Side-chain preferences of an antibody Fv modelled against Gar1

An arginine on a strand of the target, the H/ACA RNA-protein complex protein Gar1 from Ferroplasmaceae, met both chains of the starting antibody Fv. All structures and outcomes described here were predicted, and none came from measurement.

Target sequence: MKYECQIVHKRNNEILIRINNCLNLHGKIYDSNEKAIGRITRILGPVSNPYALAYLASVDYSPEKVYVKC

Starting Fv, numbered sequentially along each chain: VH: EVTLKESGPALVKPTQTLTLTCTFSGFSLNDHRIAVGWIRQPPGKALEWLANIYFDDDKEYNPSLKNRLTISKDTSKNQVVLTMTNMDPVDTATYYCARAYQDSLDVWGQGTMVTVSS VL: DIQMTQSPSSLSASVGDRVTITCLASEDISLFVAWYQQKPGKAPKLLIYAASSLQSGVPSRFSGSGSGTDYTLTISSLQPEDFATYYCQQLFDEPWTFGGGTKVEIK

That arginine, target Arg39, formed a salt bridge with heavy-chain Asp103 and hydrogen-bonded to the backbone of light-chain CDR-L3. Heavy-chain Arg33 paired with target Glu14 and light-chain Asp93 with target Lys28, while CDR-H2 lay against target His26. Each candidate was made from the best design at that point, called the parent sequence.

The candidate with heavy-chain F55Y and light-chain F92Y was a stronger predicted hit than the starting sequence. Each swap added a hydroxyl to an aromatic ring. Heavy-chain Tyr55 only grazed target Thr41 and Arg42, whereas phenylalanine had rested against Arg42. Light-chain Tyr92 kept its contacts with target Lys28 and reached Ala36, although its backbone bond to Arg39 was absent in this model. Neither swap could be credited alone, and both were carried forward.

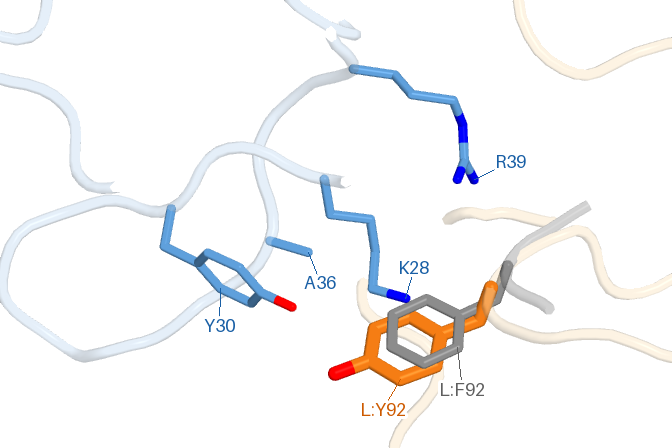
Light-chain F92Y near target Lys28, Tyr30, Ala36 and Arg39, with the old side chain gray, the new one orange and target residues blue. In every panel, a dashed line is a polar contact in that particular model; the text follows the consensus of the predictions, so the two can differ.

Heavy-chain Y54L with light-chain V33L was annotated as sharply affinity-reducing in the prediction. Heavy-chain Tyr54 had leaned on target His26, while light-chain Val33 had no stable target contact. Losing ring-to-ring packing may have mattered, but the candidate could not be placed reliably, so its contacts offered no explanation.

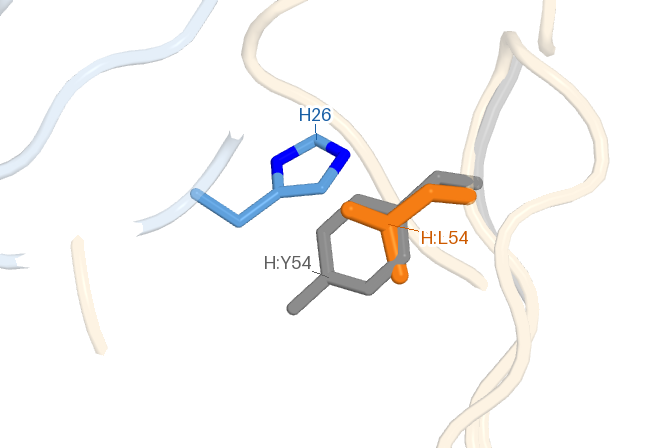
Heavy-chain Y54L, laid onto the parent pose, beside target His26.

The computed effect of heavy-chain E60F with light-chain L91S was highly favorable for binding. Heavy-chain Glu60 had made no lasting contact, whereas Phe60 settled against target His26, plausibly giving the imidazole another aromatic partner. Light-chain Ser91 preserved the backbone bond to target Arg39. Heavy-chain Tyr55, Asp56 and Gln102 gained hydrogen bonds to the target's Thr41 backbone, His26 and Glu14, respectively, while heavy-chain Asp103 lost its backbone bond to target Tyr55. Both swaps entered the parent sequence.

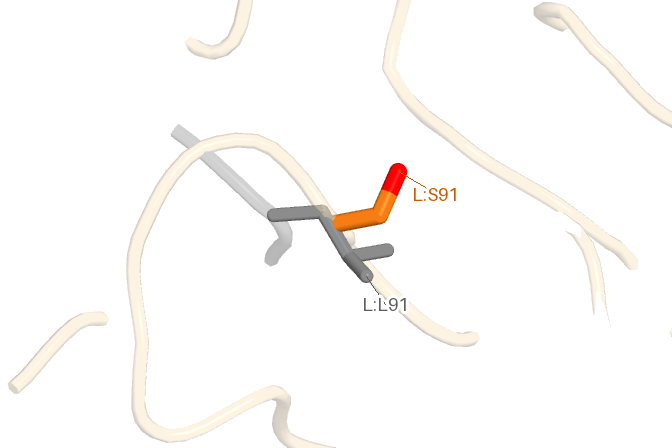
Light-chain L91S, with no target residue near enough to be drawn.

The candidate with heavy-chain D58N and light-chain Y92D was a weaker predicted hit than the parent sequence. Light-chain Asp92 formed a salt bridge with target Lys28 but gave up tyrosine's packing against Lys28 and Ala36 and its backbone bond to Lys28. Heavy-chain Asn58 left target His26 and merely brushed Leu25. The new charge pair apparently did not repay these losses.

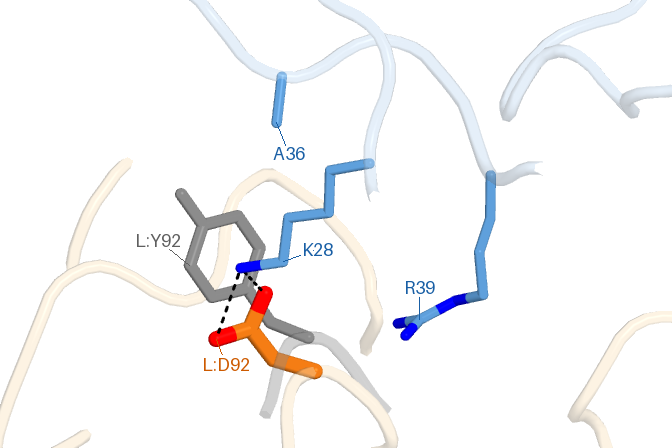
Light-chain Y92D with target Lys28, Ala36 and Arg39.

Heavy-chain D103F with light-chain L31I was predicted to be strongly affinity-reducing. Heavy-chain Phe103 spread over target Gly38, Arg39, Tyr55 and Ala57, but could not reproduce aspartate's salt bridge to Arg39 or hydrogen bond to Tyr55. Light-chain Ile31 made fuller contact than leucine, at target Ala57 and Tyr61, and heavy-chain Arg33 lost its bridge to target Glu14. Added nonpolar contact seemed a poor substitute for charge pairing.

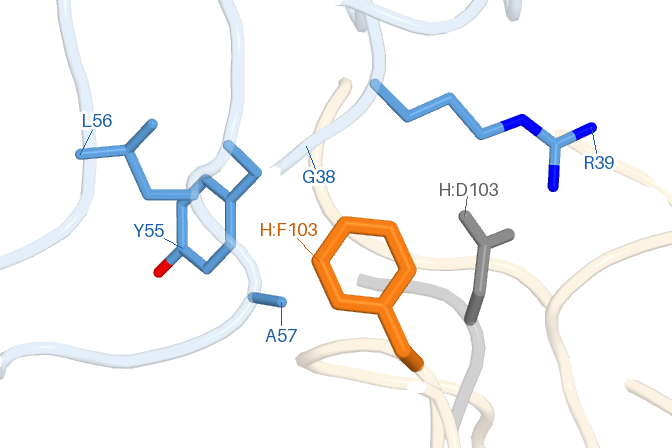
Heavy-chain D103F among target Gly38, Arg39, Tyr55 and Ala57.

The modelled effect of heavy-chain H32Y and D58V was about neutral for binding. In CDR-H1, Tyr32 covered target Thr41, Arg42 and Leu53 as histidine had, with its hydrogen bond moving from Thr41 to Glu14. Heavy-chain Val58 stayed against target His26. The preserved packing may explain the similar result, and the parent sequence was retained.

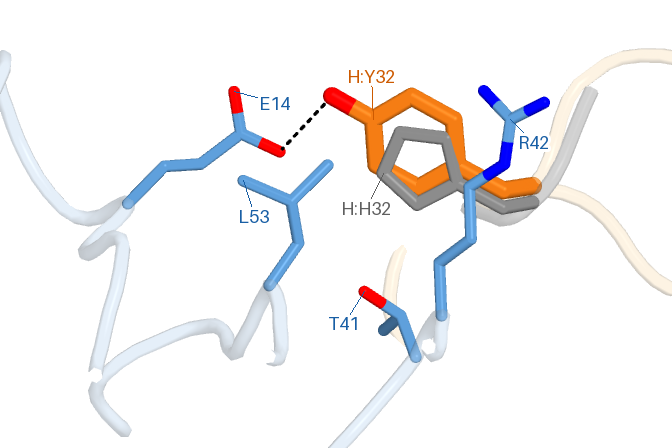
Heavy-chain H32Y with target Glu14, Thr41, Arg42 and Leu53.

The candidate with heavy-chain Y54P and D103N was a far weaker predicted hit than the parent sequence. Proline removed the ring beside target His26 and may have distorted CDR-H2, while asparagine removed the charge facing target Arg39. No dependable pose emerged against which to check either explanation.

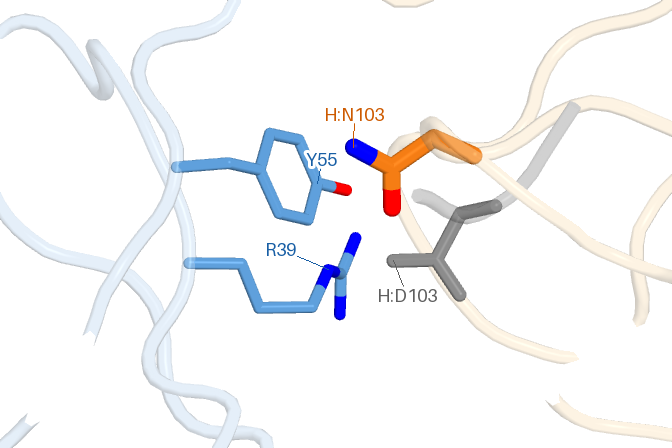
Heavy-chain D103N, laid onto the parent pose, near target Arg39 and Tyr55.

Heavy-chain D58Q with light-chain F32H was computed to be strongly affinity-reducing. Heavy-chain Gln58 still touched target His26. Light-chain Phe32 had spanned target Ala36, Gly38, Tyr55 and Ala57, whereas histidine met Ile37 and Ala57, and light-chain Ser91 and Tyr92 lost their backbone bonds to target Arg39. The smaller, more polar ring may have fitted this largely nonpolar patch less well.

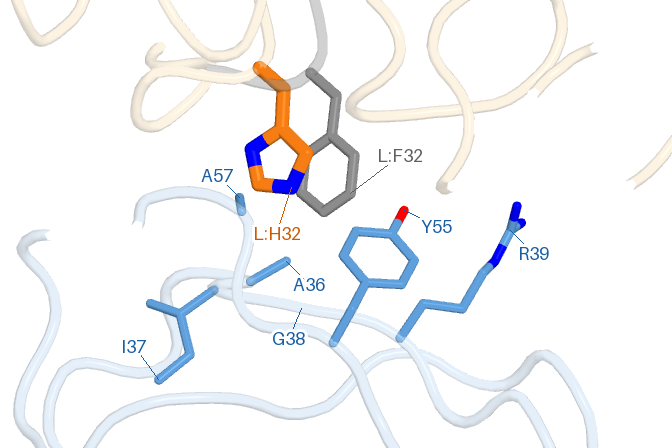
Light-chain F32H with target Ala36, Ile37, Gly38, Tyr55 and Ala57.

The predicted effect of heavy-chain Q102T with light-chain Y92H was very unfavorable for binding. Heavy-chain Thr102 remained against target Tyr55 but lacked glutamine's hydrogen bonds to Asn13 and Glu14, probably because it was too short. Light-chain His92 lost the packing against target Lys28 and the backbone bond to Arg39. The bridge from heavy-chain Arg33 to target Glu14 also disappeared.

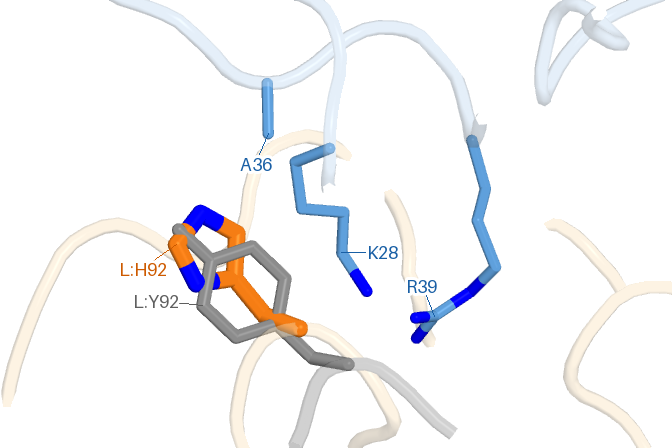
Light-chain Y92H near target Lys28, Ala36 and Arg39.

The candidate with light-chain Y92I and D93I was a much weaker hit than the parent sequence in the model. Ile92 kept only the backbone bond to target Arg39, and Ile93 could not replace aspartate's salt bridge, so neither engaged target Lys28. The pose shifted, and heavy-chain polar contacts with target Asn13, Glu14 and Thr41 were lost, suggesting that this part of CDR-L3 helped orient the whole Fv.

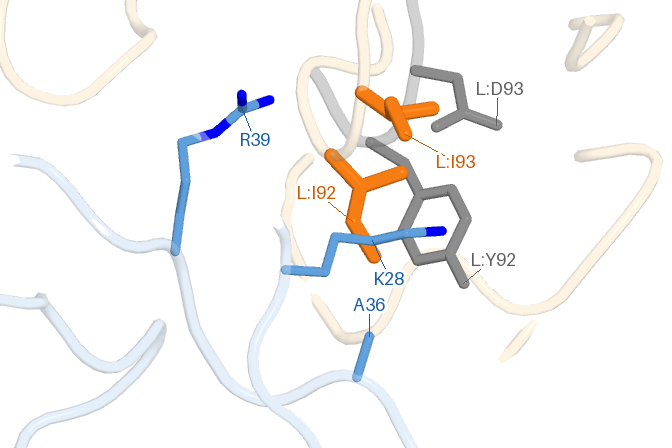
Light-chain Y92I and D93I with target Lys28, Ala36 and Arg39.

Heavy-chain D58S with S104I was annotated as affinity-enhancing in the prediction. Asp58 had simply rested against target His26 in the parent sequence, whereas the small hydroxyl side chain of Ser58 hydrogen-bonded to it. Position 104 in CDR-H3 made no persistent target contact before or after, and light-chain Phe32 lost touch with target Tyr55. The new bond was a plausible cause, though an indirect contribution from heavy-chain Ile104 could not be excluded. Both swaps were carried forward.

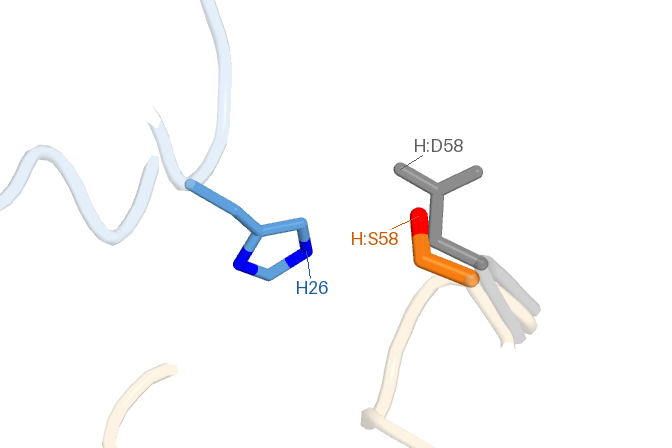
Heavy-chain D58S beside target His26.

The computed effect of light-chain S30M and L31F was unfavorable for binding. Met30 lay along target Lys35 and Ala36 but lacked the hydroxyl with which serine had bonded to the Ala36 backbone. Light-chain Phe31, like leucine, hardly reached target Tyr61. New salt bridges, from light-chain Asp28 to target Lys35 and light-chain Glu94 to target Arg39, apparently did not compensate.

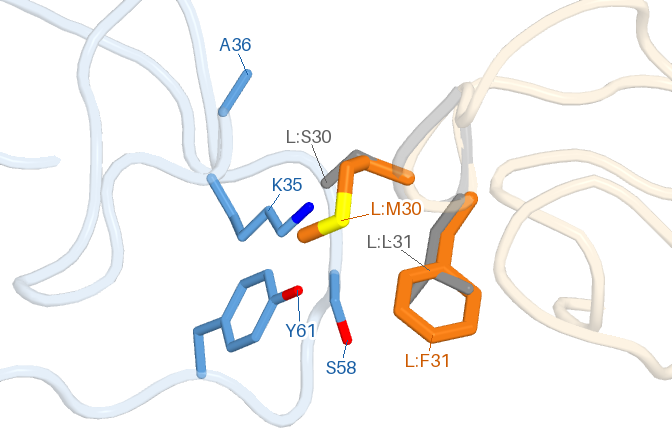
Light-chain S30M and L31F with target Lys35, Ala36, Ser58 and Tyr61.

The candidate with heavy-chain H32T and Q102L was a far weaker predicted hit than the parent sequence. Thr32 retained contact with target Arg42 but not Thr41 or Leu53. Heavy-chain Leu102 stayed on target Tyr55 but had no amide to offer Asn13 and Glu14. CDR-L3 backbone bonds to target Arg39 were also lost, so the cost may have extended across both chains.

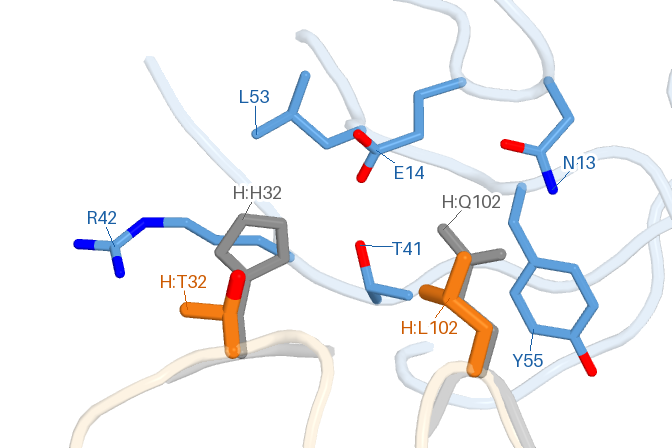
Heavy-chain Q102L and H32T with target Asn13, Glu14, Thr41, Arg42, Leu53 and Tyr55.

Light-chain L31M with S91Q was predicted to be roughly affinity-neutral. Met31 skimmed target Tyr61 just as leucine had. Light-chain Gln91 lost the backbone bond to target Arg39 and kept only marginal contact, which suggested that this bond was dispensable here. Neither swap was kept.

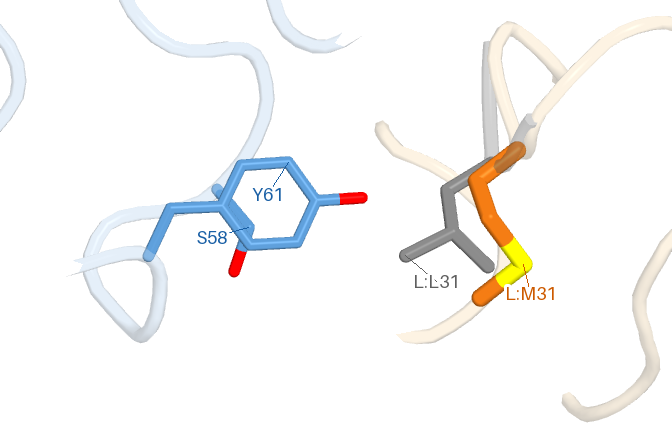
Light-chain L31M near target Ser58 and Tyr61.

The modelled effect of heavy-chain R33N with light-chain F32Q was unfavorable for binding. Short, neutral heavy-chain Asn33 could not maintain the salt bridge to target Glu14. Light-chain Gln32 exchanged aromatic packing over target Ala36 and Gly38 for a hydrogen bond to the Ala36 backbone and contact with Ala57. Either the lost charge or the lost ring could have been responsible.

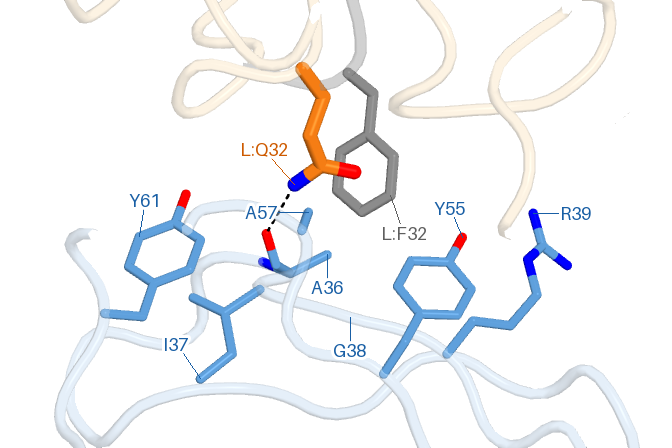
Light-chain F32Q among target Ala36, Gly38, Arg39 and Ala57.

The candidate with heavy-chain H32N and R33K was a weaker computed hit than the parent sequence. Asn32 kept the hydrogen bond to target Thr41 but no longer reached Leu53. Heavy-chain Lys33 touched target Glu14 without forming a salt bridge. Similar polarity and charge thus seemed insufficient without the original side-chain shapes.

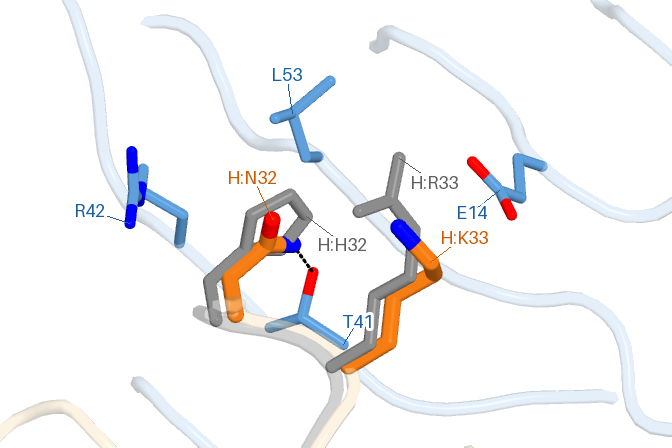
Heavy-chain H32N and R33K with target Glu14, Thr41, Arg42 and Leu53.

Heavy-chain Y54L with light-chain L31Y was predicted to be affinity-reducing. Heavy-chain Leu54 still lay against target His26, and light-chain Tyr31 remained at the fringe of target Tyr61. Heavy-chain Asp56 lost contact with target Leu25, and light-chain Ser91 its backbone bond to target Arg39. Together with the earlier Y54L and Y54P candidates, this suggested a preference for the ring, although no swap there was tested alone.

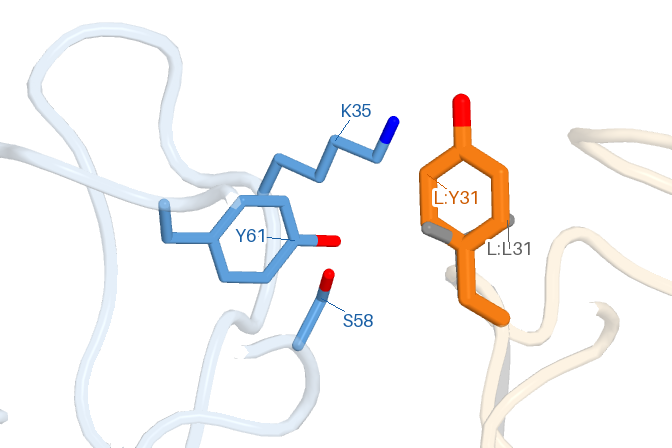
Light-chain L31Y near target Lys35, Ser58 and Tyr61.

The best design overall carried heavy-chain F55Y, D58S, E60F and S104I with light-chain L91S and F92Y. Its predicted binding was far better than that of the starting Fv, and its interface was modelled with confidence.

Final sequence: VH: EVTLKESGPALVKPTQTLTLTCTFSGFSLNDHRIAVGWIRQPPGKALEWLANIYYDDSKFYNPSLKNRLTISKDTSKNQVVLTMTNMDPVDTATYYCARAYQDILDVWGQGTMVTVSS VL: DIQMTQSPSSLSASVGDRVTITCLASEDISLFVAWYQQKPGKAPKLLIYAASSLQSGVPSRFSGSGSGTDYTLTISSLQPEDFATYYCQQSYDEPWTFGGGTKVEIK

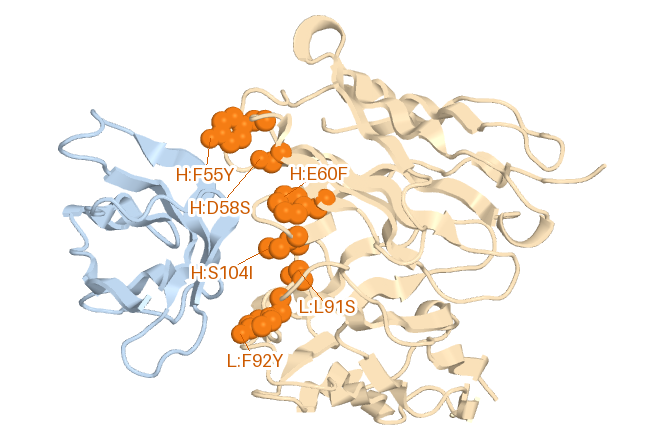
The final complex, with the target pale blue, the binder pale orange and side chains that differ from the start as orange spheres.

Although paired swaps left individual contributions uncertain, the predictions favored aromatic and small polar side chains around target His26: heavy-chain Tyr54 and Phe60 for packing, with Asp56 and Ser58 for hydrogen bonds. They also favored matched charges, with heavy-chain Asp103 facing target Arg39, heavy-chain Arg33 facing target Glu14 and light-chain Asp93 facing target Lys28. Heavy-chain Gln102 supplied a long amide for target Asn13 and Glu14, and light-chain Ser30 a hydroxyl for the target Ala36 backbone. Rings were preferred at heavy-chain position 32, where histidine or tyrosine covered target Thr41, Arg42 and Leu53, and at light-chain Phe32 and Tyr92, which covered target Ala36, Gly38 and Lys28.

Light-chain positions 31 and 91 appeared more permissive. The predictions disfavored replacing the charged or hydrogen-bonding anchors with hydrophobic side chains, shortening heavy-chain Arg33 or Gln102, and exchanging interface rings for smaller residues, even when new salt bridges formed.